Side-chain replacements in a nanobody modelled against translation initiation factor IF-1

The target was IF-1, a small protein that helps bacterial ribosomes begin translation. Its site comprised strand residues I8, V10 and G30 to V33, with loop residues G6, A7, N29 and P60 to S64. No assay was performed, and all structures and binding effects were model predictions.

Target sequence: MAKKDGAIEVEGRVVEPLPNAMFRIELENGHKVLAHISGKMRQHYIRILPEDRVVVELSPYDLSRGRIVYRYK

Starting nanobody sequence: QVQLQESGGGLVQAGGSLRLSCAASGSTSNILAVGWYRQAPGKQRELLASILNNGTIDYADSVKDRFTISRDNAKNTVYLQINSLKPEDTAVYYCNSLNGSPSRRLVDYWGQGTQVTVSS

A model of the two together, with the target as the first chain:
């Protein structure tokens, strides 16, 4: 998998789902960010539920453009 | 690279209001979020309100009907209006900025804090 320059990977907790496969994610420090589920996870109908622990790729310039790339079991 | 300066704290009677200010200077274009926290003696610091660079706002349940966060981009200043104050709101209030870093991590910068004391 190609590494994205400048991307920030953070662990977070899913607070709630939002329309269009978006989610509100709480970071370790309490800040909340918005993240879109990755296309591959969407294609496989991976369910993201409240309280799930996830890894989110964040832009270093805009926290509202996060992408969920992993869900812990 | 970012300096934060809080102001607006003080002594106020229960039921009163204060407006706290967090003025940012330095490399402010790297700020992704600003948050207001508070810490009472013997307690852990808690996040009260946050505003993302895109304007998205969030509040802790404990304060969401009494506190309002806002931003003036021209002044690089974030405000916290704190209304209907109770003695249990007594704490040092801190401003925090959340920044991206080249090491692919989020980095916090903190202000010095401003004391809010609510008398009964």
């Amino acid at each position: 998998m190609a590494k994205k320059d400048g991307a920030i990977e953070v662990e977070g907790r899913v607070v709630e789902p939002l329309p269009n496969a978006m989610f509100r994610i709480e970071l370790e420090n309490g800040h909340k960010v918005l993240a879109h589920i990755s296309g591959k996870m969407r294609q496989h109908y991976i369910r993201i539920l409240p309280e799930d622990r996830v890894v989110v790729e964040l832009s270093p310039y805009d926290l509202s453009r996060g992408r969920i790339v992993y869900r812990y079991k | 690279q970012v300096q934060l300066q809080e102001s607006g704290g003080g002594l106020v009677q229960a039921g009163g209001s204060l407006r706290l200010s967090c003025a940012a200077s330095g490399s402010t274009s790297n700020i992704l979020a600003v948050g207001w926290y508070r810490q009472a003696p013997g307690k852990q610091r808690e996040l009260l309100a946050s505003i993302l660079n895109n304007g998205t706002i969030d509040y802790a349940d404990s304060v969401k009907d009494r506190f309002t966060i806002s931003r003036d981009n021209a002044k690089n200043t974030v405000y916290l209006q704190i209304n209907s104050l109770k003695p249990e709101d007594t704490a040092v209030y801190y401003c925090n900025s959340l920044n991206g870093s080249p090491s692919r991590r989020l980095v916090d910068y903190w202000g010095q804090g401003t004391q809010v004391t609510v008398s009964s």

Numbering ran sequentially along each chain and followed no antibody scheme. Each round was compared with the parent, the best design up to that point.

In round 1, G100M in CDR3 was predicted to leave binding essentially untouched. The glycine had only grazed target P60, whereas methionine packed against target I8 and P60. Binder L47 lost its contact with target H31, which may have offset the added packing. The parent was retained.

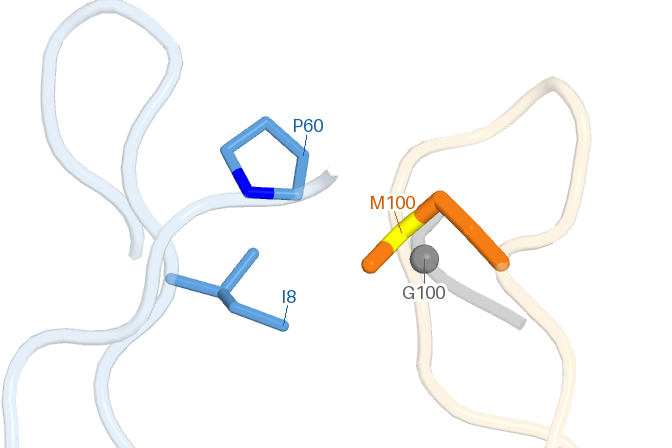
G100M beside target I8 and P60, with the old residue in gray, the new in orange and the target in blue. Dashes in these pictures mark polar contacts in a single prediction; only those that persist from model to model count as bonds in the text.

In round 2, the pair L32G/L52F appeared to favor predicted binding strongly. In CDR1, L32 had rested on target P60, Y61 and L63, while glycine only brushed L63. In CDR2, L52 had scarcely reached target K32 and L63, while phenylalanine packed against V33, L63 and S64. The ring plausibly covered this partly hydrophobic patch better, although the two contributions could not be separated. This variant became the parent.

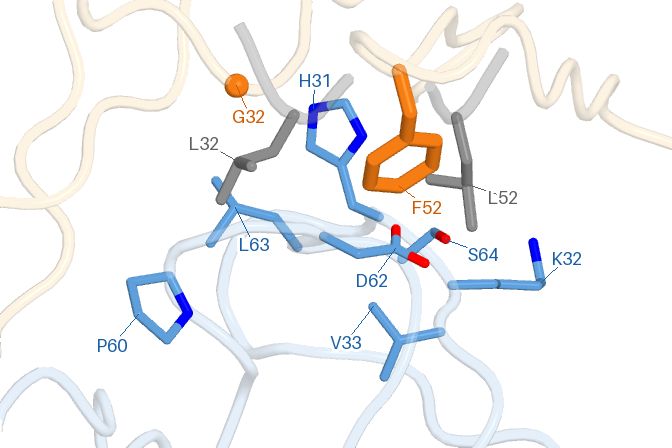
L32G/L52F with target H31 to V33, P60 and D62 to S64.

In round 3, N54S in CDR2 was expected to improve recognition of the target. Asparagine had hydrogen-bonded to target D62 and S64; serine kept the D62 bond and also packed against that residue. Binder N53 gained hydrogen bonds to the backbone of target P60 and L63, and binder R104 formed a backbone-to-backbone bond with target E9. The shorter side chain may have let CDR2 settle closer. S54 was carried forward.

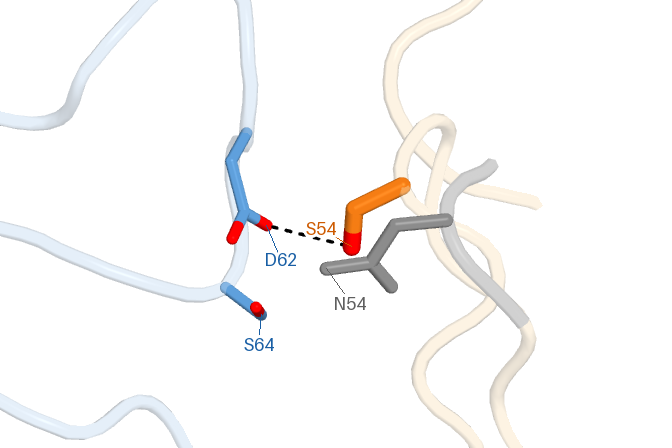
N54S with target D62 and S64.

In round 4, the R104F variant in CDR3 was computed to bind worse and was dropped. Arginine had packed on target A7, with its backbone bonded to E9. Phenylalanine made only glancing contacts with target K3, K4, D5, A7 and I8, a largely charged stretch that probably offered a ring little burial. Binder S54 and D58 gained contacts, but N53 lost both bonds to the target backbone and F52 left target V33.

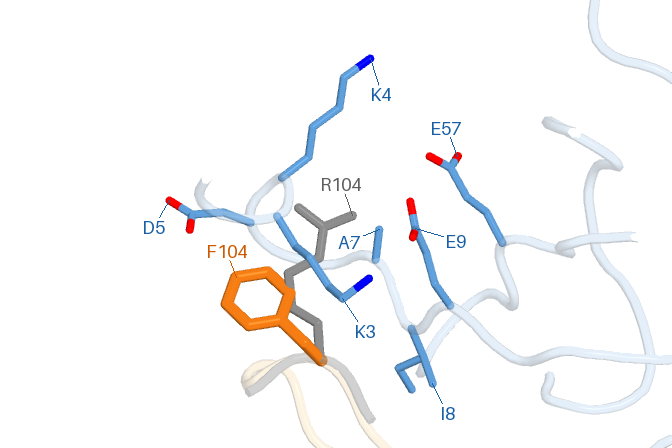
R104F with target K3 to D5, A7 to E9 and E57.

In round 5, the binder bearing N53V was predicted to bind much less strongly and was rejected. Valine made no stable target contact where asparagine had bonded to the backbone of P60 and L63. The bonds from binder S50 to target H31 and from binder R104 to target E9 also vanished. Valine has no polar side-chain group, so it likely left the target loop without its anchoring partner.

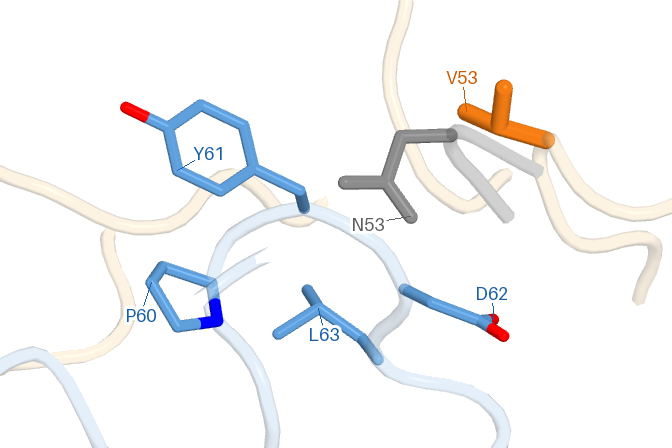
N53V with target P60 to L63.

In round 6, modelling indicated that G32S would severely compromise binding, and glycine was kept. Serine packed on target L63, which glycine had only skimmed, but binder F52 lost target V33 and binder N53 lost both bonds to the target backbone. Even a small side chain here may have pushed CDR2 out of place, consistent with the earlier gain when leucine was removed.

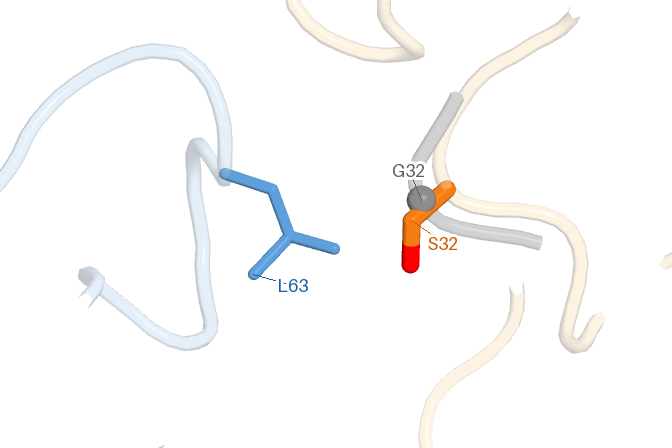
G32S with target L63.

In round 7, F52H on its own appeared to disfavor predicted binding strongly and was not adopted. Of the phenylalanine's contacts with target V33, L63 and S64, histidine kept only S64. Binder S50 and N53 lost their hydrogen bonds, although binder L106 reached target L58. The smaller, more polar ring was presumably a poor match for valine and leucine.

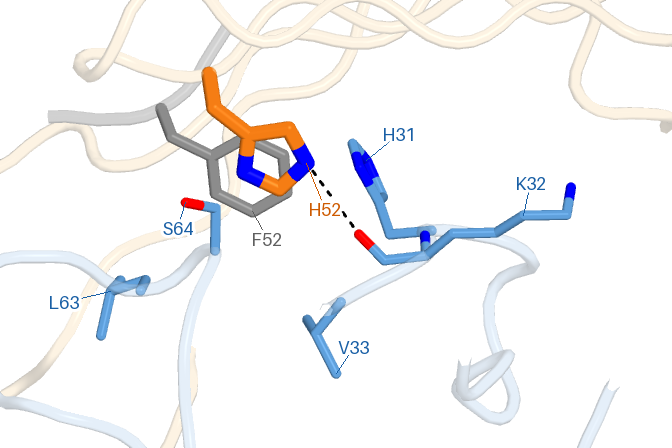
F52H with target H31 to V33, L63 and S64.

In round 8, recognition was expected to deteriorate sharply with F52I, so the parent stood. Isoleucine likewise retained only target S64. Binder L47 and S50 lost target H31, and binder N53 lost its bond to target L63. New bonds from binder N96 to target H31 and binder D108 to target N29 did not compensate, suggesting that hydrophobicity could not substitute for the ring's shape.

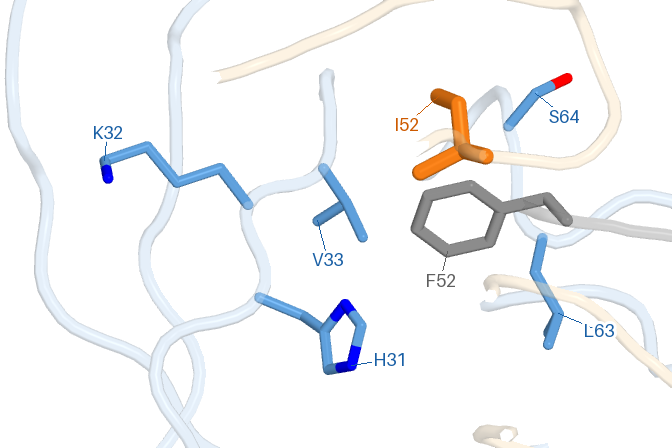
F52I with target H31 to V33, L63 and S64.

In round 9, the G100I variant was computed to bind better and became the parent. Glycine had made only marginal contact with target I8, whereas isoleucine packed against I8, P60 and L63. Binder F52 also gained target H31, while the bond from binder R104 to target E9 was lost. The branched side chain apparently fitted a hydrophobic cluster, including the L63 that methionine had missed, though methionine had been tested in a different parent.

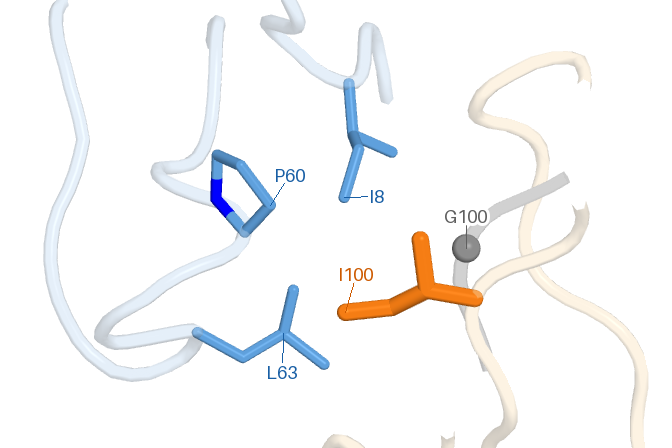
G100I with target I8, P60 and L63.

In round 10, the binder carrying F52L had much weaker predicted binding and was discarded. Leucine kept target L63 and S64 but gave up H31 and V33. Binder S50 lost its bond to target H31, and binder L98 and L106 left target L63, although binder D108 bonded to target N29. Leucine seemed unable to span strand and loop, which supported a role for F52 in the round 2 gain.

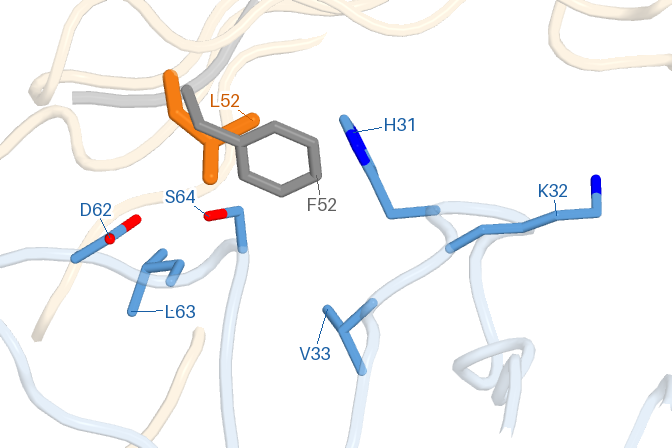
F52L with target H31 to V33 and D62 to S64.

In round 11, T56I/L98G was predicted to impair binding severely and was rejected. In the parent, binder T56 had bonded to and packed on target S64, and binder L98 had rested on target L63. The variant yielded no reliable bound arrangement, so its contacts could not be interpreted. Loss of the hydroxyl, loss of the leucine, or both could have been responsible.

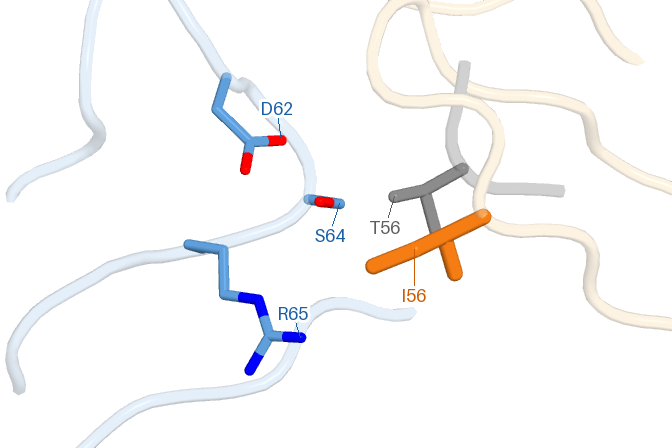
T56I with target D62, S64 and R65.

In round 12, F52Y alone appeared to disfavor computed binding and was not kept. Tyrosine preserved packing on target L63 and S64 and bonded to the K32 backbone, but lost H31 and V33. Binder T56 also lost its bond to target S64. The penalty was milder than for the smaller residues, suggesting that the ring suited the site but the hydroxyl shifted it.

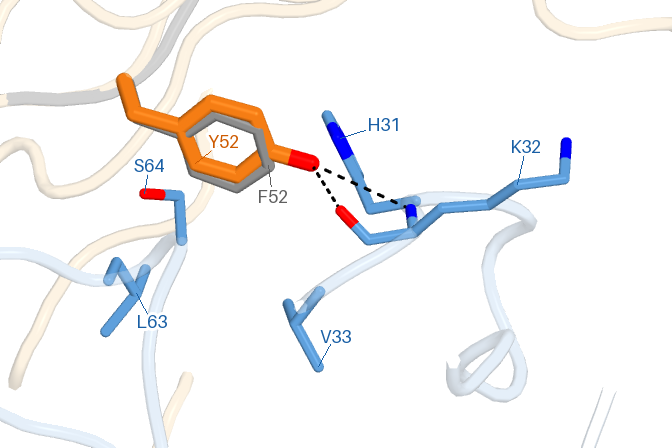
F52Y with target H31 to V33, L63 and S64.

In round 13, S50A/F52N was expected to weaken recognition greatly, and the parent was retained. The pair removed the hydroxyl that bonded to target H31 and the ring that covered H31, V33, L63 and S64. The model could not place this binder with confidence. Asparagine fitted the poor showing of smaller residues at 52, but neither replacement was isolated.

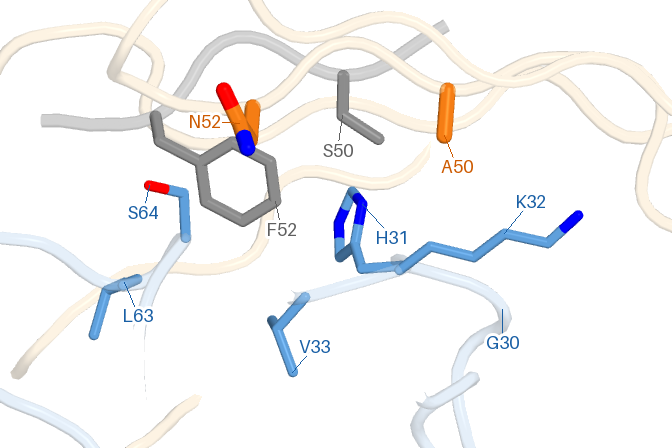
S50A/F52N with target G30 to V33, L63 and S64.

In round 14, the F52I variant, now built on the I100 parent, was predicted to bind far worse and was dropped. Isoleucine held target L63 and S64 but not H31 or V33. Binder S50 again lost its bond to target H31, and binder L98 left target L63. The added CDR3 packing evidently did not relieve the need for the ring.

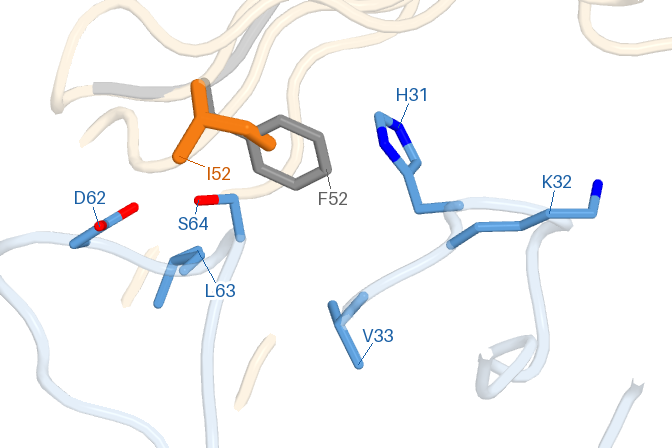
F52I with target H31 to V33 and D62 to S64.

In round 15, the binder bearing Y59H in CDR2 bound with about the same computed strength, and tyrosine stayed. It had made only slight contact with target K32, and histidine made none that persisted, as would suit a peripheral position.

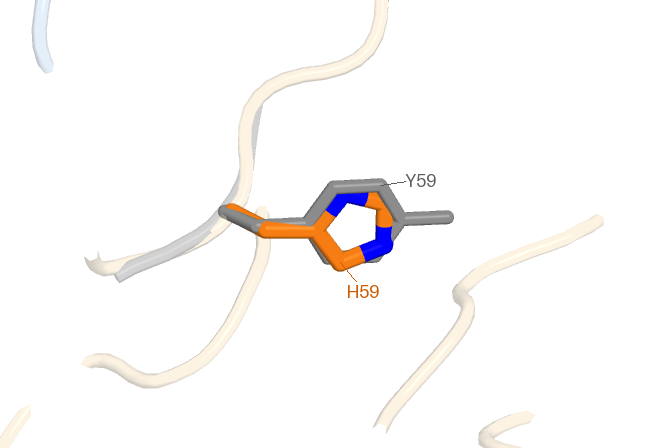
Y59H, with no target residue close enough to be drawn.

In round 16, R104Q was predicted to leave binding much as it was, and arginine was retained. Arginine had packed on target G6, I8 and P60, while glutamine contacted only G6. Together with R104F, this suggested that a flexible polar side chain sufficed and that the charge was dispensable.

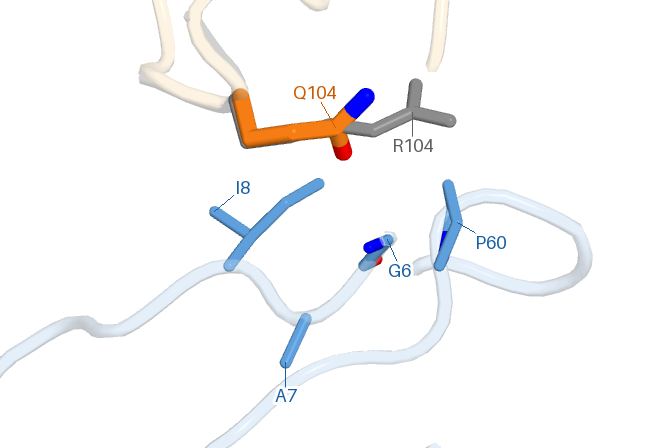
R104Q with target G6 to I8 and P60.

The best design was the round 9 variant, L32G/L52F/N54S/G100I. It was predicted to bind far better than the starting nanobody, with a confidently modelled interface.

Final sequence: QVQLQESGGGLVQAGGSLRLSCAASGSTSNIGAVGWYRQAPGKQRELLASIFNSGTIDYADSVKDRFTISRDNAKNTVYLQINSLKPEDTAVYYCNSLNISPSRRLVDYWGQGTQVTVSS

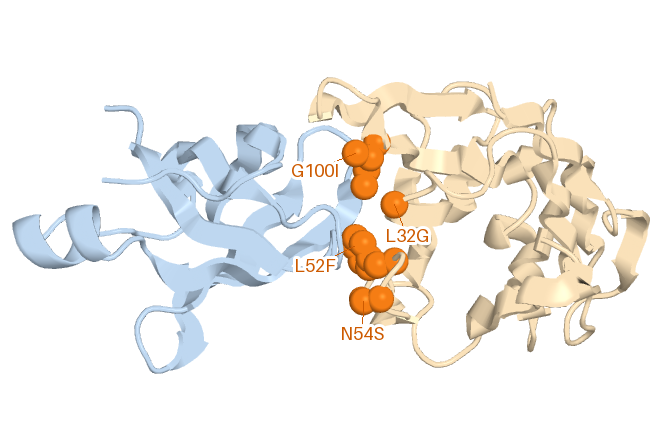
The final complex, with the target in pale blue, the binder in pale orange and the side chains that differ from the start as orange spheres.

The predictions favored a binder that surrounded target L63 with hydrophobic side chains and hydrogen-bonded to the loop containing it. Phenylalanine at binder position 52 bridged that loop to target H31 and V33, and isoleucine at 100 covered target I8, P60 and L63, alongside binder L98 and L106. Asparagine at 53 gripped the loop backbone, serine at 54 met target D62, and glycine at 32 apparently left room for this arrangement. Binder S50 and T56 supplied hydroxyls to target H31 and S64, though each was changed only within a pair. Framework Y37 and L47 contacted target N29 to H31, and binder D58 formed a salt bridge with target K32, but these three were never varied. Binder position 59 tolerated histidine and 104 tolerated glutamine. The predictions argued against smaller, aliphatic or more polar residues at 52, valine at 53, even a small side chain at 32, and phenylalanine at 104.